An arginine in a loop, with a lysine beside it, gave this site its most distinctive feature: a patch of positive charge near an exposed phenylalanine and several prolines. The target was a bacterial DUF4469 domain-containing protein, possibly just one domain of it, and the binder was an antibody Fv. All structures and outcomes here were computed rather than measured, so every statement about binding is a prediction from a modeled interface.

Target sequence: MRKAAGLYKQFQPDKYELSSSKGQVKIFGRKIGPPSKRITLHQKGLKITGAQIIRIDKRGNQEFAAARINHLPTFEQVRLHSQETLFPGTYEITIDFLAKPNQQTESPKRNLFPCIDEPEAWTNATIEIT

Starting design: VH: DVQLQESGPGLVKPSQSLSLTCSVTGYSITSTQSWNWIRQFPGNKLEWMGYISSKGKSGYNPSLKNRVSITRDTSKNQFFLKLNSVTAEDTARYYCTRERAALDYWGQGTLVTVSA VL: DIVMTQSQKFMSTSVGDRVSITCKASQNVDIELAWYQQKPGQSPKLLIYSASFRFTGVPDRFTGSGSGTDFTLTINNMKSEDLADYFCQQYDSDPLTFGAGTKLELK

Binder residues are marked HC (heavy chain) or LC (light chain) and numbered sequentially along each chain, not by an antibody scheme. Unmarked residues are the target's.

In the starting model, the arginine, R59, formed salt bridges with HC E99 and LC D94 and lay against HC S34 and HC Y51. Its neighbor K58 paired with HC E99 and hydrogen-bonded to the backbone of LC Y91. Nearby, HC R100 and LC Y49 rested on F87, LC Y49 and LC F53 covered the prolines P34 and P35, and HC T32 reached Q62 and E84. Each trial was built on, and compared with, the best design so far, called the working design.

Trial 1 combined HC E99K, HC R100Y and LC Y49W, and predicted affinity fell sharply. HC E99, in CDR-H3, had bridged K58 and R59, while the other two residues had lain against F87. No reliable pose emerged, so the new contacts were unknown. Placing a lysine opposite two positive side chains was a plausible cause, though the substitutions were not separated.

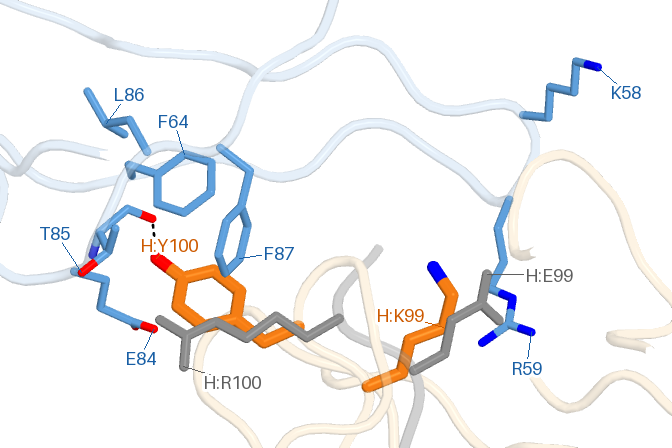
HC R100Y and HC E99K near K58, R59 and F87, with old side chains gray, new ones orange and target residues blue, as in all the close-ups. Dashes in these pictures mark polar contacts in a single prediction; a bond that most other predictions lack is treated as absent in the text.

Trial 2, with HC Y51L, LC Y91F and LC D92E, was predicted to be strongly deleterious. HC Y51 in CDR-H2 had supported R59, and the two CDR-L3 residues had sat by K58. The variant could not be placed with confidence. An aromatic ring can stack against arginine as leucine cannot, so that loss may have contributed.

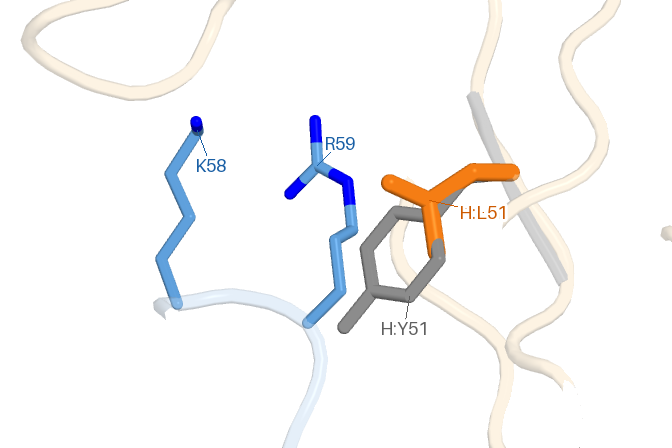
HC Y51L beside K58 and R59, with the variant laid onto the earlier design's pose.

Trial 3 introduced HC Y27V, HC T32V and HC R100Y, which together were predicted to be neutral. In CDR-H1, HC V27 gave up a marginal contact with E84. HC V32 lacked the hydroxyl to bond with E84, but kept the backbone hydrogen bond to Q62 and nestled against Q62 and F64. HC Y100 lay on F87 as the arginine had. Gains and losses may have balanced, and the starting design was retained.

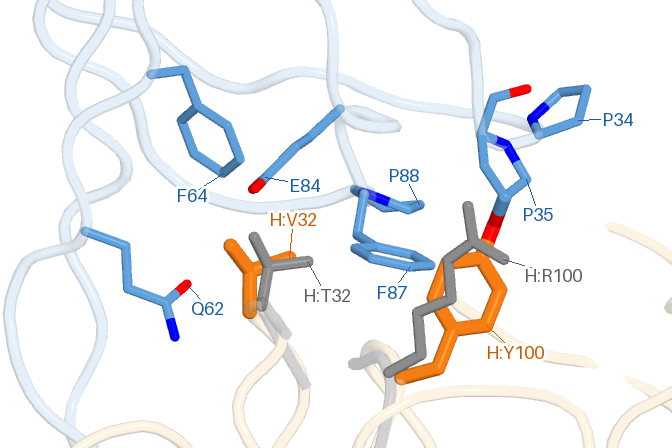
HC T32V and HC R100Y near Q62, F64, E84 and F87, with the old binder laid onto the new pose.

In trial 4, HC E99G, LC F53Y and LC D92G came out far behind in the prediction. Glycine removed the HC carboxylate that had paired with K58 and R59, while tyrosine added a hydroxyl to the CDR-L2 ring facing P34 and P35. LC D92 had only grazed K58. With no dependable pose to inspect, suspicion fell on losing HC E99, a feature shared with trial 1.

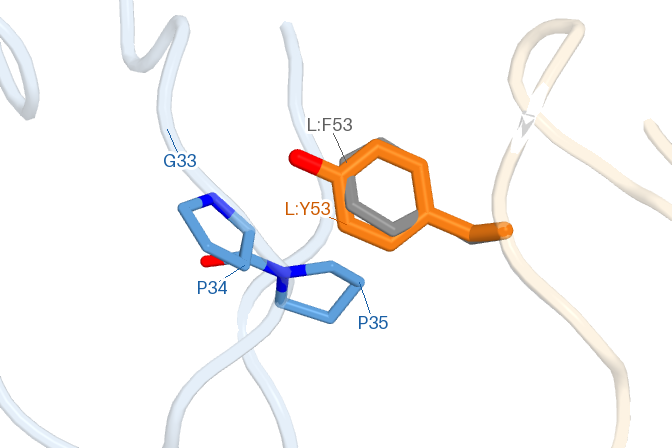
LC F53Y by G33, P34 and P35, with the variant laid onto the earlier design's pose.

Trial 5 paired HC S53G with LC Y91V and was predicted to bind more weakly. HC S53 had only brushed R59, and LC Y91 had bonded to K58 through its backbone, which valine could in principle also do. The new pose was uncertain, and the old contacts did not explain the decline.

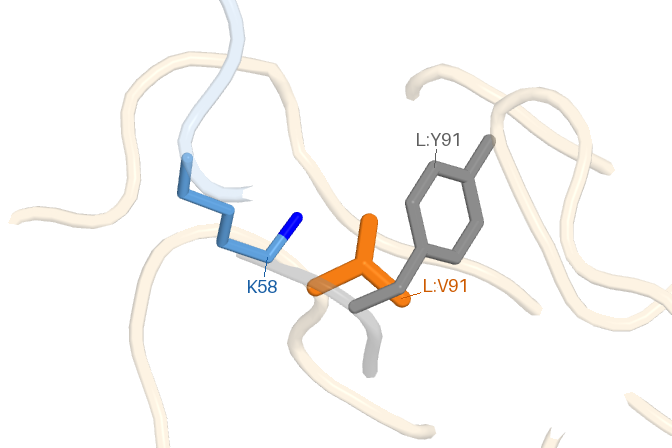
LC Y91V next to K58.

Trial 6 brought together HC T32V, HC A101P and LC L96I, and predicted affinity rose. HC V32 lost the threonine's hydrogen bonds and only skimmed Q62, while LC I96 stayed at the fringe of K58 and R59. The visible gain was in CDR-H3, where HC P101 settled onto F87, which alanine had scarcely reached. Proline suits an aromatic face and can stiffen a loop, making it a likely but unproven contributor. All three substitutions entered the working design.

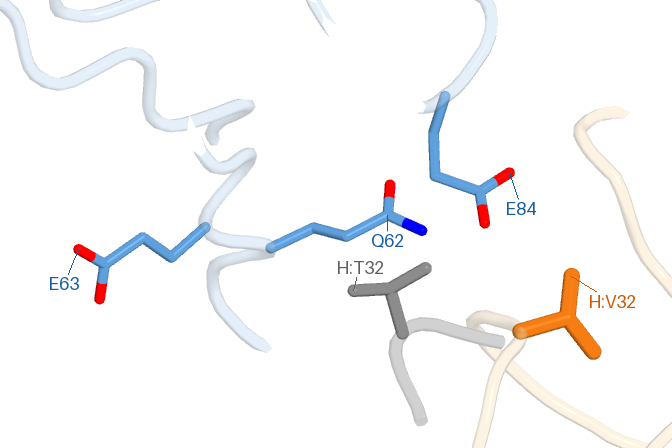
HC T32V near Q62, E63 and E84.

With LC S50G and LC D94S in trial 7, predicted affinity dropped steeply. LC S50 had touched P88, and LC D94 had lain against K58 while pairing with R59; neither replacement held a steady contact. The binder shifted, and HC E99 lost its salt bridge to K58, which paired with LC D92 instead. This suggested that the CDR-L3 aspartate helped position the binder on the basic loop.

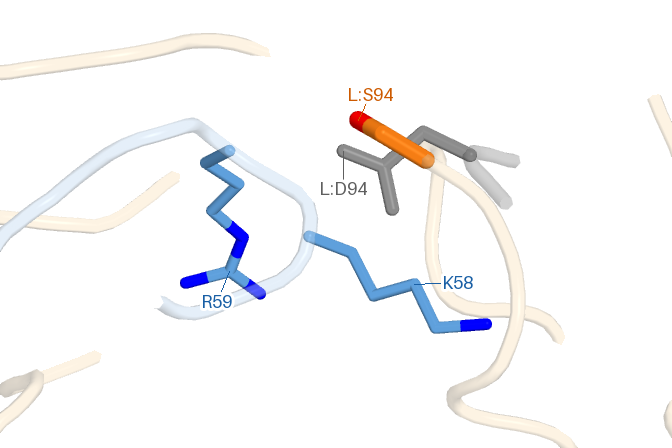
LC D94S beside K58 and R59.

Trial 8 tested HC Y27I, LC D30W and LC D92E, and came out level in the prediction. LC W30, in CDR-L1, traded a salt bridge with R30 for a glancing contact. HC I27 lost a faint contact with E84, and LC E92 remained at the edge of K58. The R30 salt bridge therefore appeared dispensable, and none of these changes was kept.

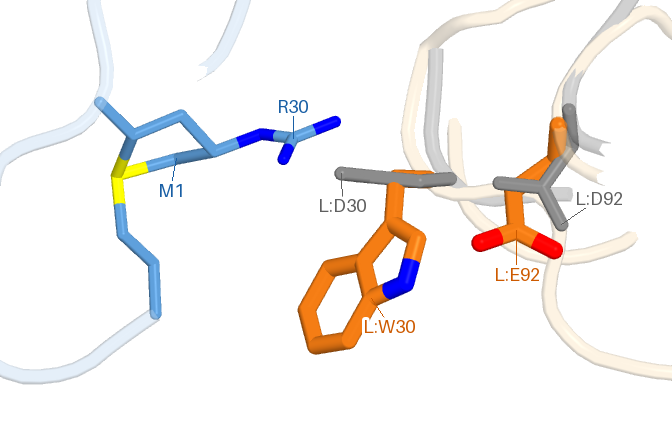
LC D30W and LC D92E, with target residues M1 and R30.

Trial 9 joined HC Q33F to LC D92Y and came out ahead in the prediction. HC Q33 had contacted and hydrogen-bonded to Q62, whereas the phenylalanine spread across Q62, F64, E84 and F87. A ring probably suited this partly aromatic surface better than an amide. HC Y27 also gained a hydrogen bond to E84 and HC R100 one to T85, although HC E99 now lay near the like-charged D57 and LC S50 left P88. LC Y92 hardly met K58. Both substitutions were carried into the working design.

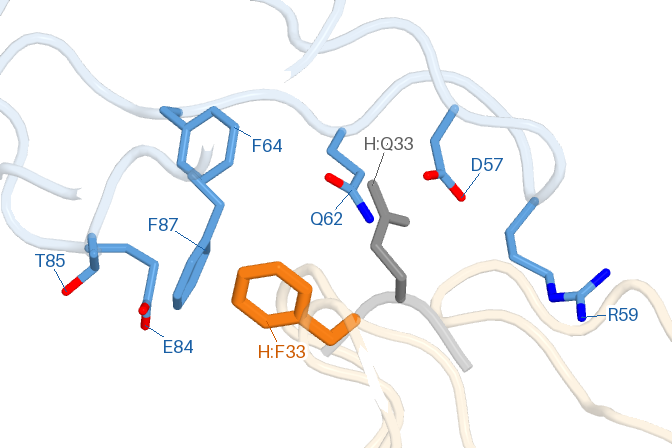
HC Q33F among Q62, F64, E84 and F87.

Trial 10 made the reversions LC Y92D and LC I96L, with a neutral predicted effect. Both positions remained peripheral to K58 and R59. The working design stood, but the comparison was informative: HC Q33F now looked like the main source of the preceding gain.

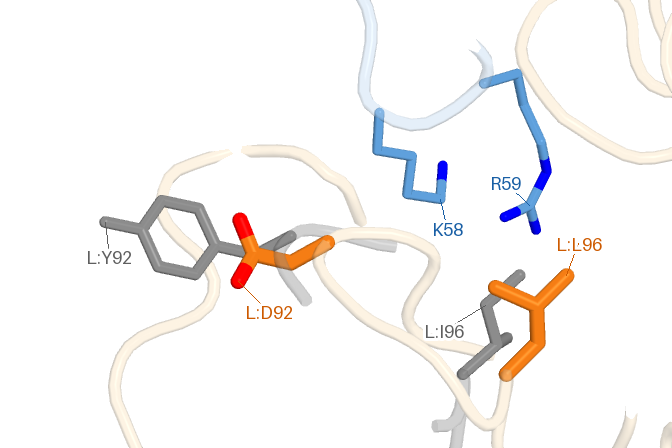
LC I96L and LC Y92D near K58 and R59.

In trial 11, the variant bearing HC R100Y and HC P101Q was predicted to bind much more weakly. HC Y100 touched F64, T85 and F87 and bonded to the T85 backbone, but could not replace the salt bridge that the arginine by then made with E84. HC Q101 reached R55 and F87, while HC F33 lost Q62 and F87. Since HC R100Y had been tolerated in trial 3, the cost probably arose from losing the proline or from disturbing the newer arrangement around HC F33.

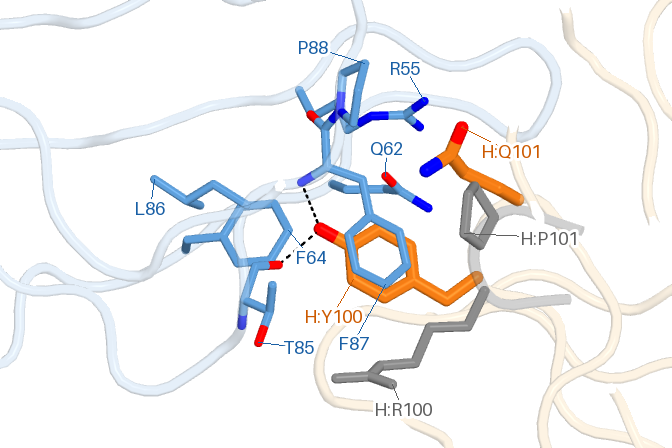
HC R100Y and HC P101Q near R55, F64, T85 and F87.

Trial 12, comprising HC P101A and LC F53L, was predicted to be deleterious. The alanine left F87 and merely grazed R55, while the leucine kept P34 and P88 but lost P35. HC R100 also lost its bonds to E84 and T85. Either smaller side chain could have loosened the fit, and the proline may have been holding its neighbor in place.

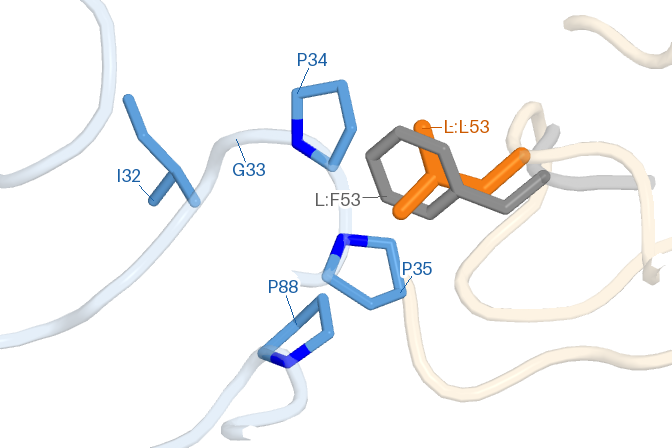
LC F53L facing P34, P35 and P88.

Trial 13 substituted LC Y91L and LC Y92V, and predicted affinity was essentially unchanged. Leucine preserved the backbone hydrogen bond to K58, and valine was as marginal there as the tyrosine before it. A ring thus seemed unnecessary at LC position 91, although phenylalanine and valine had appeared there in earlier losing combinations. The working design was left as it was.

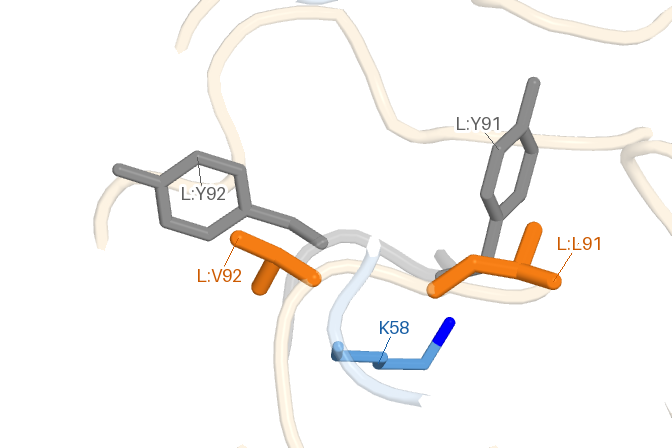
LC Y91L and LC Y92V beside K58.

Trial 14 carried HC E99D, LC D94A and LC I96L, and fell far behind in the prediction. The shorter HC D99 still paired with R59, but no longer with K58, and remained close to D57. LC A94 lost the salt bridge to R59, and closer contact between LC L96 and that arginine did not compensate. Both the reach and the presence of the acidic side chains appeared to matter, though their effects were not separated.

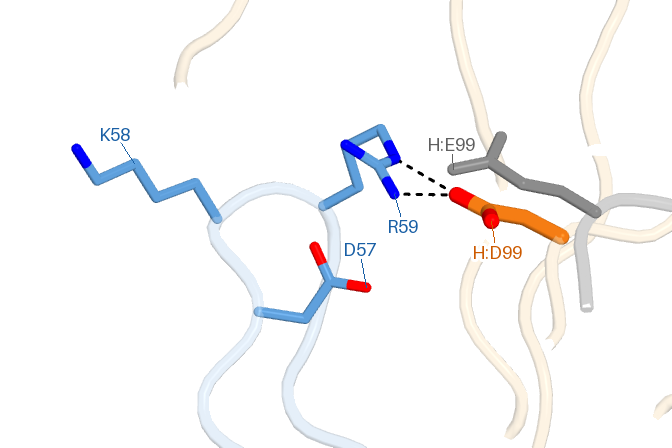
HC E99D near D57, K58 and R59.

For HC Y27T, LC Y92D and LC I96L in trial 15, the prediction was much weaker binding. The LC pair had been neutral in trial 10, which singled out HC Y27T in this background. Threonine lost the tyrosine's hydrogen bond to E84, while HC F33 lost E84 and HC R100 its bond to T85. Valine and isoleucine had been tolerated here before that tyrosine bond formed, suggesting that the position became important once HC F33 was present.

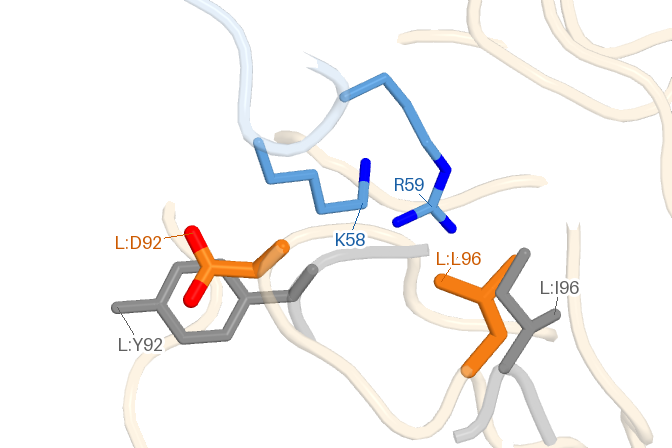
LC I96L and LC Y92D alongside K58 and R59.

Trial 16 applied HC Y27W, HC S53Q and LC D94E, and predicted affinity fell markedly. LC E94 kept the salt bridge to R59, and HC Q53 gained a hydrogen bond to that residue's backbone. However, HC W27 only brushed E84, and HC F33 came away from Q62 and F64. The larger side chains may have displaced the CDR-H1 contacts, at a cost the new ones did not repay.

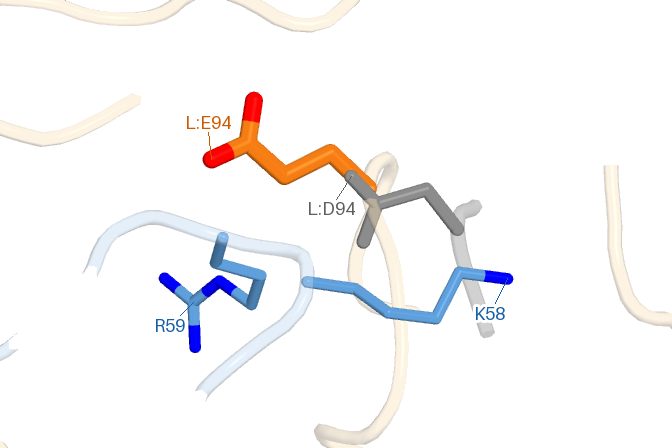
LC D94E next to K58 and R59.

Trial 17 used HC Y51W, HC P101F and LC F53L, and came out behind in the prediction. The new rings still met R59 and F87, respectively, but LC L53 kept only P88, losing P34 and P35. HC F33 lost Q62 and F87, and HC R100 lost its salt bridge to E84. As in trial 12, the proline and the CDR-L2 phenylalanine were replaced together, so their shares could not be assigned.

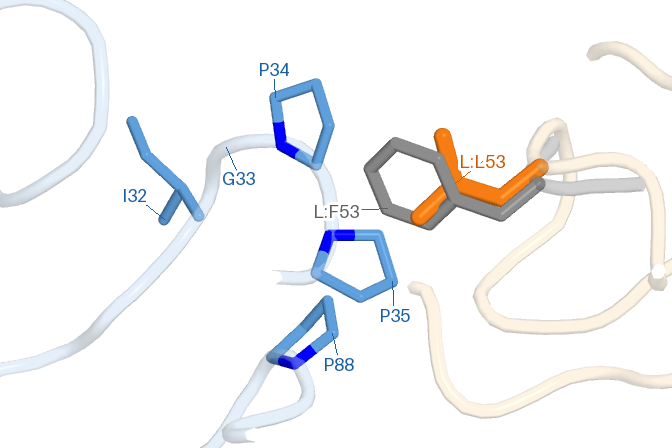
LC F53L near P34, P35 and P88.

The best design overall was that of trial 9, carrying HC T32V, HC Q33F, HC A101P, LC D92Y and LC L96I. It was predicted to bind far more tightly than the starting design, with moderate confidence in the modeled interface.

Final design: VH: DVQLQESGPGLVKPSQSLSLTCSVTGYSITSVFSWNWIRQFPGNKLEWMGYISSKGKSGYNPSLKNRVSITRDTSKNQFFLKLNSVTAEDTARYYCTRERPALDYWGQGTLVTVSA VL: DIVMTQSQKFMSTSVGDRVSITCKASQNVDIELAWYQQKPGQSPKLLIYSASFRFTGVPDRFTGSGSGTDFTLTINNMKSEDLADYFCQQYYSDPITFGAGTKLELK

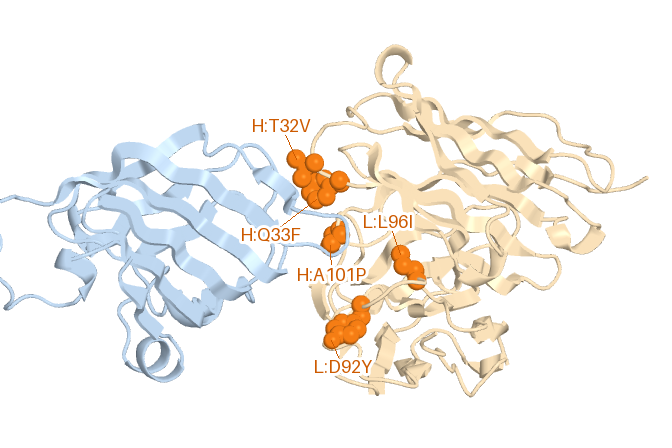
The whole final complex, with the target pale blue, the binder pale orange and the side chains that differ from the start shown as orange spheres.

Taken together, the predictions favored meeting K58 and R59 with acids: a glutamate at HC 99, long enough to reach both, and an aspartate at LC 94, with HC Y51 lying against the arginine. On the surface formed by Q62, F64, E84 and F87, they favored a phenylalanine at HC 33 and a proline at HC 101, supported by HC Y27 and HC R100 as polar partners for E84 and T85. Over the target's prolines, the favored design kept the aromatic rings of LC Y49 and LC F53. LC positions 30, 92 and 96 looked permissive, and LC 91 contributed through its backbone.

The predictions argued against removing, shortening or reversing the charges facing the basic loop, against shrinking HC Y27 once HC F33 was in place, and against combinations that replaced HC P101 or pulled HC F33 off its patch. New contacts elsewhere did not make up for disturbing those central ones.